The target is the bacterial ribonuclease P protein component.

Target sequence: MSTDRNKTFGKKEHLCKLTLIEQLFGGGAKAMTAWPMRMVFLLVDKKDEQAPSVQVLISVSKRYFKHAVKRNRVKRQIREAFRHQKQELETCMQNYVGKQLLVAFVWQTEQLQPSKLVSTKMTKLLDRLVDNIKEMQSETVMKESSL

Starting minibinder sequence: SPSRLVRRLLRILDRIRKRFHKASDRIGGGFEELLDEYGDGNKEIQAEQEKFMRAIERVNDVIQAIEEWLEAQL

This is the structural model for those sequences.
Amino acid sequence: MSTDRNKTFGKKEHLCKLTLIEQLFGGGAKAMTAWPMRMVFLLVDKKDEQAPSVQVLISVSKRYFKHAVKRNRVKRQIREAFRHQKQELETCMQNYVGKQLLVAFVWQTEQLQPSKLVSTKMTKLLDRLVDNIKEMQSETVMKESSL
Amino acid sequence: SPSRLVRRLLRILDRIRKRFHKASDRIGGGFEELLDEYGDGNKEIQAEQEKFMRAIERVNDVIQAIEEWLEAQL
């Protein structure tokens, strides 16, 4: 029996729309690193109320792993780490009405890493991300109140 | 033969890439050690780490461009 349905990572949560990927990498995004992962993120206006609050791209380049089996293994590690830890981020974004978060996790080493290390680094990235989103939300509220 | 020279250059480039990635890993690990020492929320260290990771990606792009040009000569 699954005891935590919020730890799923469904097809809707995969960032696959080319226009959104182009926005994420088009120059306006913020980036943070917890080696060996780099996280790139962009807050955008939600165009469809049914769109998910968070969409994720996982990128493991051929420059680091020639063989797809290794790239897919690393992608699975990152996906599992995100799936298990995403709840606070999702809650934060559901409370940020009208906004959608685009996130990419980009692998930065030729070394395979233990899943425990990937999980620890995901915690650091998501804690920083949540803090950043809350700060951005607070700044928006303060500006609107001062008008 | 020209093909043998191109393949030799590709092997040399692969060795350079691997050494560069190994050095990049050491620097990446070093920034993680600094964050452990001074606190994970240290924004100055985070910013310097991000500048470094961007520089690493620019070097990777150059290496990839050279590789692609060499492969086109085969």
């Amino acid at each position: 029996m699954s005891t935590d349905r919020n730890k799923t990572f469904g097809k809707k949560e995969h960032l696959c729309k080319l226009t959104l990927i182009e926005q994420l990498f088009g120059g306006g995004a913020k980036a943070m690193t917890a080696w060996p992962m780099r996280m790139v993120f962009l807050l955008v206006d939600k165009k469809d109320e049914q769109a998910p609050s968070v969409q994720v791209l996982i990128s493991v380049s051929k420059r680091y792993f020639k063989h797809a089996v290794k790239r897919n293994r690393v992608k699975r590690q990152i996906r599992e780490a995100f799936r298990h830890q995403k709840q606070e981020l999702e809650t934060c974004m559901q409370n940020y009405v009208g906004k959608q978060l685009l996130v990419a996790f980009v692998w930065q080493t030729e070394q395979l890493q233990p899943s425990k290390l990937v999980s620890t680094k995901m915690t650091k990235l998501l804690d920083r991300l949540v803090d950043n989103i809350k700060e951005m939300q607070s700044e928006t509220v303060m500006k609107e109140s001062s008008l | 033969s020209p093909s043998r020279l191109v393949r030799r250059l590709l092997r040399i480039l692969d060795r350079i890439r691997k050494r560069f990635h190994k050095a990049s890993d050491r620097i990446g690990g070093g920034f993680e050690e600094l964050l452990d020492e001074y606190g994970d929320g240290n924004k100055e260290i985070q910013a310097e780490q991000e500048k470094f990771m961007r520089a690493i990606e620019r070097v990777n792009d150059v290496i990839q461009a050279i590789e692609e040009w060499l492969e086109a000569q085969l």

None of these binders has been made or tested; all structures and binding outcomes are computed predictions.

## Round 1: K18

Binder K18, in helix 1, grazes target E110. Can I order K to N at position 18 without worrying about losing binding?

Result: No, predicted binding drops sharply from that of the starting design, which is kept. The variant cannot be placed reliably on the target, and so slight a contact does not explain the loss.

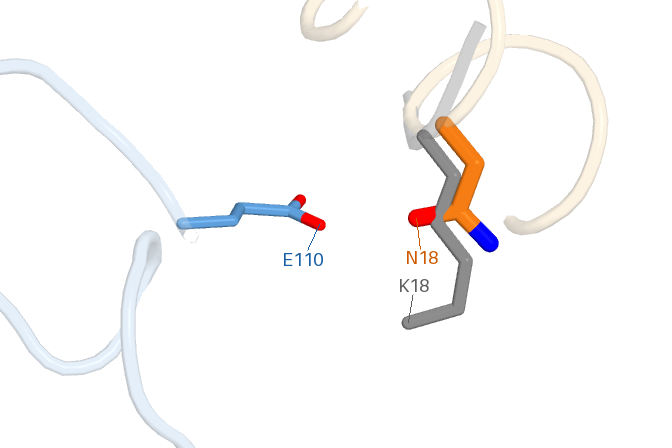
K to N at position 18 near target E110, overlaid on the earlier pose, with the old side chain gray, the new one orange and target residues blue. Only one of the repeated predictions is pictured each time, with dashes for its possible hydrogen bonds; the discussion ignores those that don't recur across predictions.

## Round 2: N60

Binder N60, in helix 2, rests against target R63 and hydrogen-bonds to Y64. Does N to L at position 60 bring stronger binding than the best design so far?

Result: No, predicted binding weakens, so N60 stays. The variant's placement is uncertain; a branched, nonpolar side chain may suit this polar spot poorly.

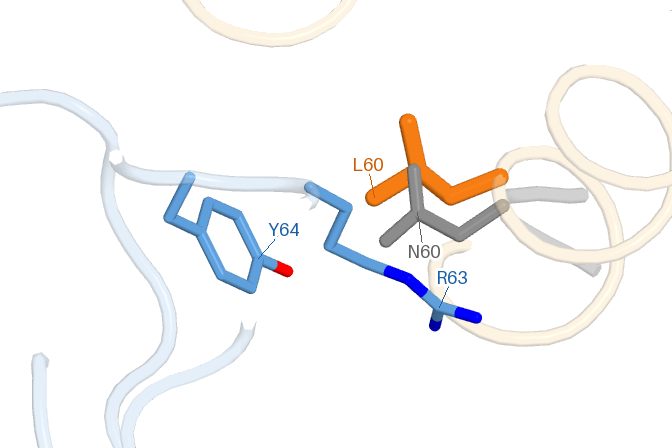
N to L at position 60, overlaid on the earlier pose, near target R63 and Y64.

## Round 3: G29

Binder G29, in helix 1, scarcely reaches target W35. Does the binder bind better with G to R at position 29?

Result: Yes, it is predicted to bind better, and R29 is carried forward. It lies against target W35, although binder D25 loses its hydrogen bond to target Q111 and binder E32 its salt bridge to target K124. Covering the ring probably helps, and replacing glycine may steady the helix.

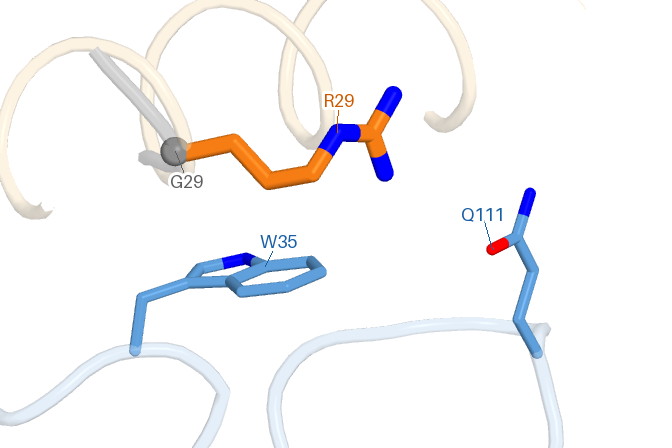
G to R at position 29, with target W35 and Q111.

## Round 4: D36

Binder D36, in helix 1, forms a salt bridge with target K124. Is the binder improved by D to N at position 36?

Result: It appears not; predicted binding hardly changes, and D36 stays. Asparagine hydrogen-bonds to the same lysine, suggesting that a neutral polar partner suffices.

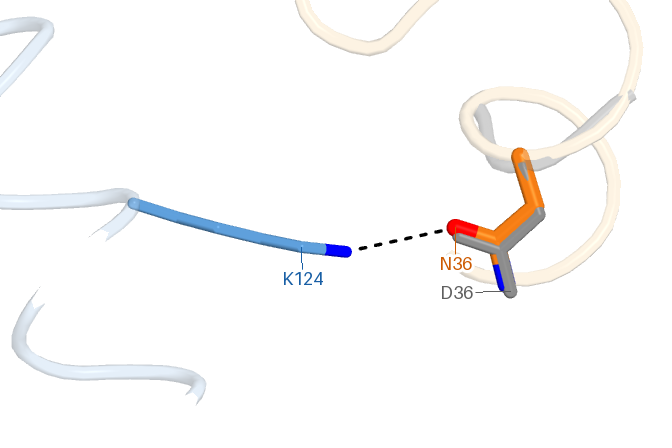
D to N at position 36, with target K124.

## Round 5: D36

Binder D36 still pairs with target K124. Can I order D to P at position 36 without risking binding?

Result: No, binding is expected to drop, so D36 stays. Proline makes no lasting target contact, and binder D40 loses its hold on target K124 and R128, though binder E57 gains a salt bridge to target R63. Proline may distort the helix and shift the following loop.

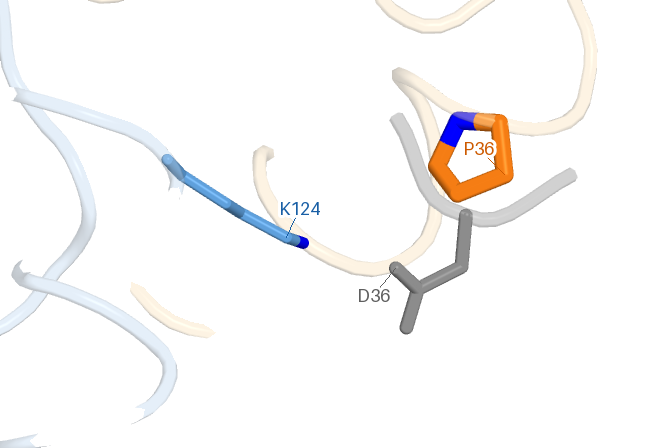
D to P at position 36, with target K124.

## Round 6: E57

In the best design so far, E57 of helix 2 forms a salt bridge with target R38. Does E to R at position 57 bring stronger binding?

Result: No, predicted binding weakens greatly, and E57 stays. No dependable bound arrangement emerges, plausibly because the target's nearby arginines repel the new positive charge.

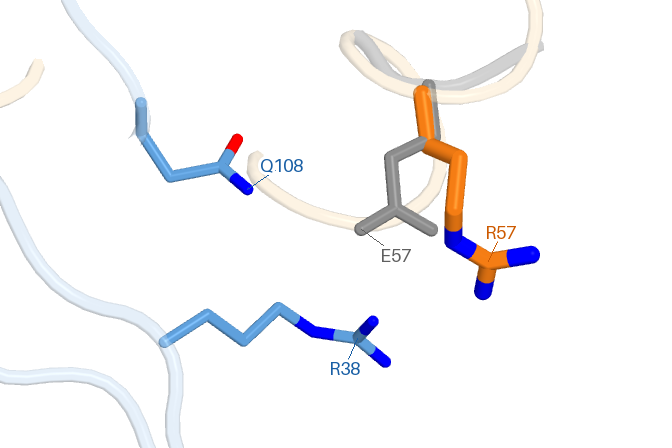
E to R at position 57, overlaid on the earlier pose, near target R38 and Q108.

## Round 7: R29

Binder R29 lies against target W35. Does the binder bind better with R to M at position 29?

Result: No, predicted binding is about the same, and R29 stays. Methionine covers the same ring, so a long side chain seems to matter more than charge.

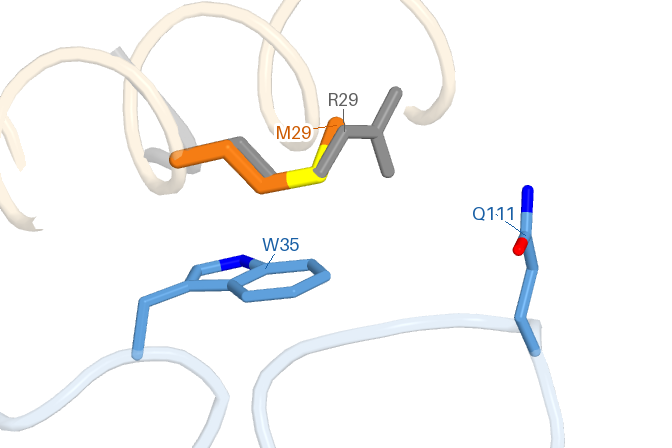
R to M at position 29, with target W35 and Q111.

## Round 8: Q49

Binder Q49, in helix 2, sits against target T33. Is the binder improved by Q to M at position 49?

Result: It appears not; predicted binding worsens greatly, so Q49 stays. Methionine touches target T33 and W35, but contacts shift elsewhere. Target K124 trades its salt bridge with binder D40 for one with E32, binder E57 switches from target R38 to R63, and binder Q46 leaves target R128. These shifts do not clearly explain so large a loss.

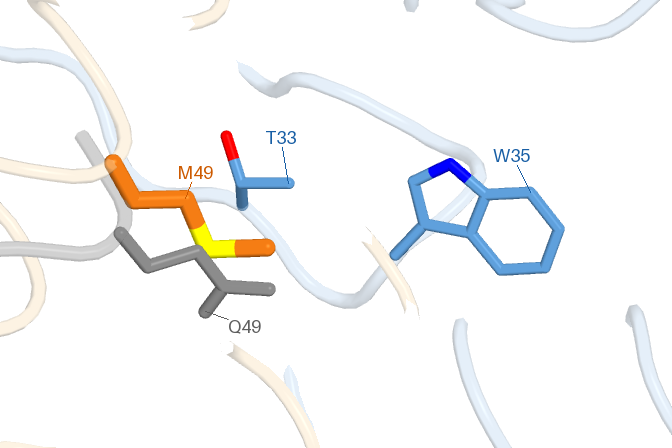
Q to M at position 49, with target T33 and W35.

## Round 9: R54

Binder R54, in helix 2, holds its positive charge close to target R38. Can I order R to E at position 54 without losing binding?

Result: Yes, binding is expected to hold steady, but with no gain R54 stays. Binder E54 forms a salt bridge with target R38, and binder K43 with target E135. Binder E57 moves from target R38 to R63, so the new pairing may merely replace an old one.

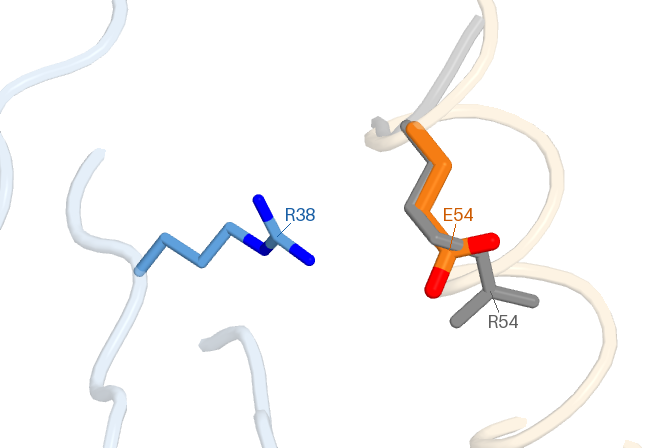
R to E at position 54, with target R38.

## Round 10: R54

Binder R54 still faces the like charge of target R38. Does R to D at position 54 bring stronger binding than the best design so far?

Result: Yes, stronger binding is predicted, and D54 is carried forward. It forms a salt bridge with target R38, which also gains contact with binder M53 and a backbone hydrogen bond with binder E50; binder Q46 leaves target R128. Since glutamate brings no gain, aspartate's shorter reach probably matters alongside its charge.

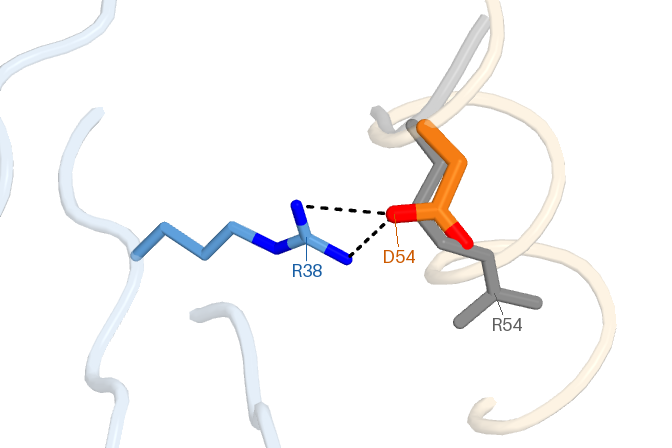
R to D at position 54, with target R38.

## Round 11: N60

Binder N60 touches target R63 and hydrogen-bonds to Y64. Does the binder bind better with N to S at position 60?

Result: No, about the same is predicted, and N60 stays. Serine keeps the arginine contact without the hydrogen bond. That bond thus looks dispensable, and leucine's penalty more likely reflects bulk or greasiness.

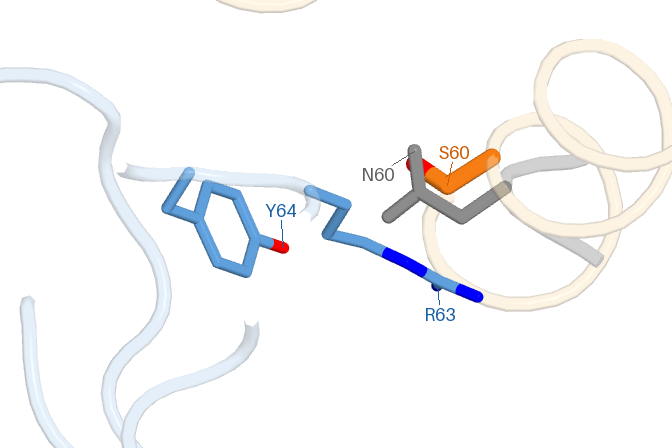
N to S at position 60, with target R63 and Y64.

## Round 12: E32

Binder E32, in helix 1, nestles against target A34 and W35, hydrogen-bonds to the W35 backbone and forms a salt bridge with target K121. Is the binder improved by E to D at position 32?

Result: It appears not; computed binding is essentially unchanged, and E32 stays. Aspartate keeps all these contacts, suggesting that either length can deliver the carboxylate.

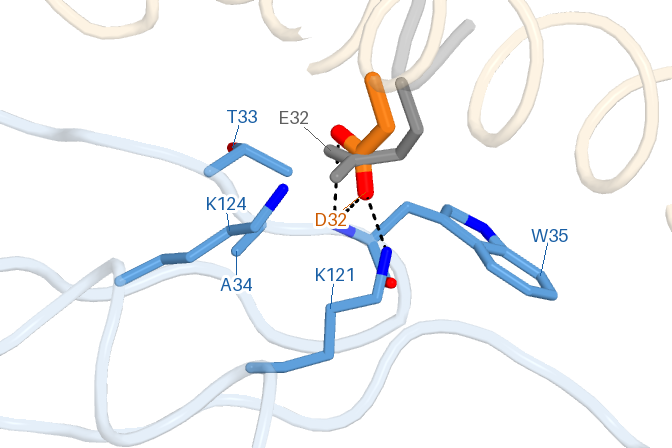
E to D at position 32, with target A34, W35 and K121.

## Round 13: M53

Binder M53, in helix 2, fits against target T33, R38 and Q108. Can I order M to D at position 53 without worrying about binding?

Result: No, predicted binding falls steeply, so M53 stays. Aspartate touches and hydrogen-bonds to target T33 alone, and binder E50 loses its backbone hydrogen bond with target R38. A short, charged group probably cannot fill methionine's space.

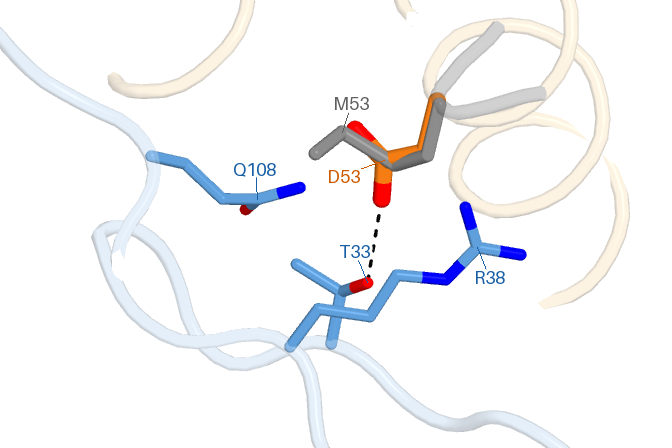
M to D at position 53, with target T33, R38 and Q108.

## Round 14: D40

Binder D40, in the loop between the helices, forms a salt bridge with target R128. Does D to H at position 40 bring stronger binding?

Result: No; modelled binding roughly matches the best design so far, which is kept. Histidine instead touches and hydrogen-bonds to target K124, while binder Q46 regains target R128. These contacts may offset the lost salt bridge.

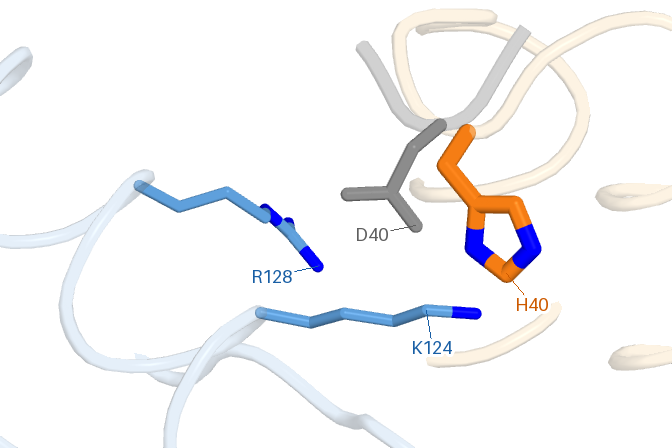
D to H at position 40, with target K124 and R128.

## Round 15: D61

Binder D61, in helix 2, forms a salt bridge with target R63. Does the binder bind better with D to L at position 61?

Result: Yes, better binding is predicted, and L61 is carried forward. Leucine only brushes target R63, so the contacts do not explain the gain. Its greater tendency to form a helix may contribute.

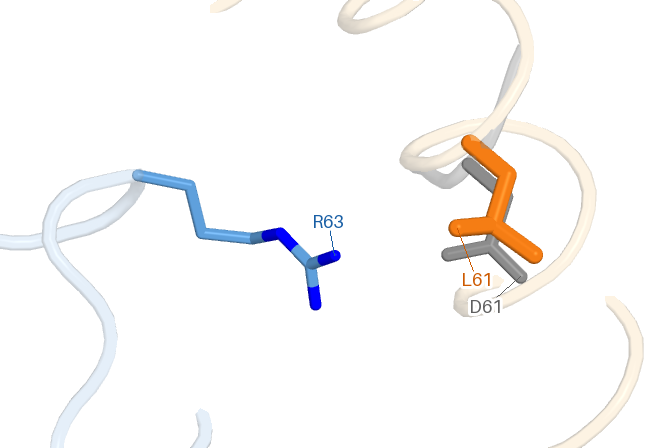
D to L at position 61, with target R63.

## Round 16: M53

Binder M53 still sits among target T33, R38 and Q108. Is the binder improved by M to E at position 53?

Result: It appears not; predicted binding is far worse, and M53 stays. The variant has no reliable placement. With both acids faring badly, the likely problem is putting a charge where a nonpolar chain fits.

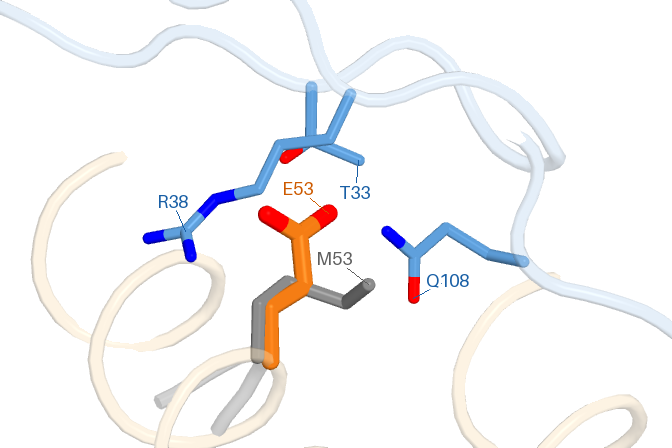
M to E at position 53, overlaid on the earlier pose, near target T33, R38 and Q108.

## Round 17: E32

Binder E32 touches target A34 and W35, hydrogen-bonds to the latter's backbone and pairs with target K121. Can I order E to L at position 32 without losing binding?

Result: No, a large drop is predicted, and E32 stays. How the variant would sit is unclear. Leucine's side chain can form neither the hydrogen bond nor the salt bridge that both acids make, which probably accounts for the loss.

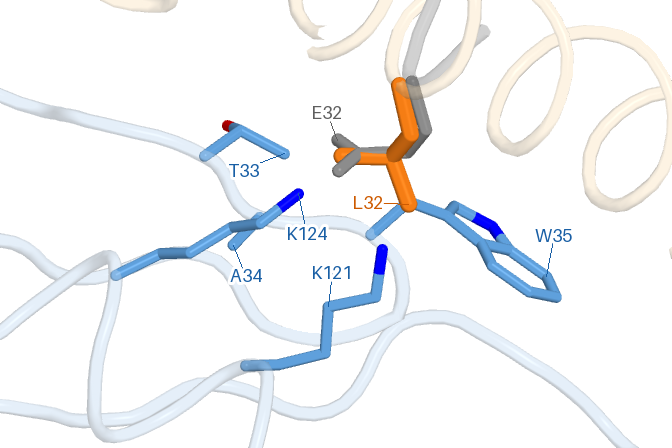
E to L at position 32, overlaid on the earlier pose, near target A34, W35 and K121.

## The best design and what the target favors

The best design combines G to R at position 29, R to D at position 54 and D to L at position 61. It is predicted to bind far better than the start, with a confidently modelled interface.

Final sequence: SPSRLVRRLLRILDRIRKRFHKASDRIGRGFEELLDEYGDGNKEIQAEQEKFMDAIERVNLVIQAIEEWLEAQL

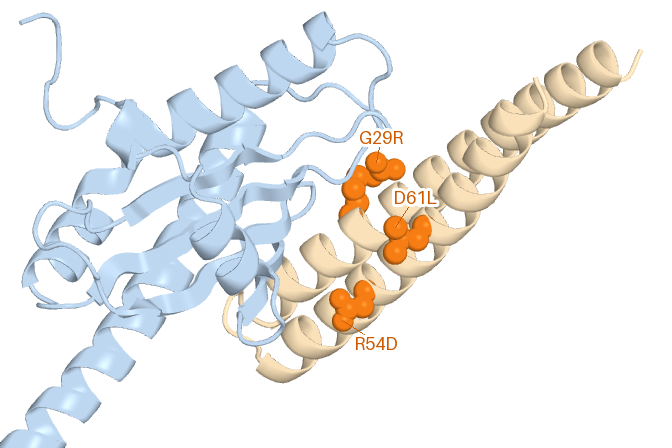
The final complex, with the target pale blue, the binder pale orange and side chains that differ from the start as orange spheres.

On binder helix 1, the predictions favor a long side chain, R or M, at position 29 against target W35, and an acid at 32 for that residue's backbone and target K121. Binder H21 and D25, never varied, contact the target's loops.

On helix 2, they favor methionine at 53 against target T33, R38 and Q108, with aspartate at 54 and glutamate at 57 facing target R38 and R63. A small polar residue suits binder position 60, and leucine is preferred to aspartate at 61. Not every salt bridge seems needed: the binder also tolerates N36 and H40.

The predictions argue for keeping binder K18 and Q49, and for avoiding leucine at 32 or 60, proline at 36, an acid at 53 and arginine at 57.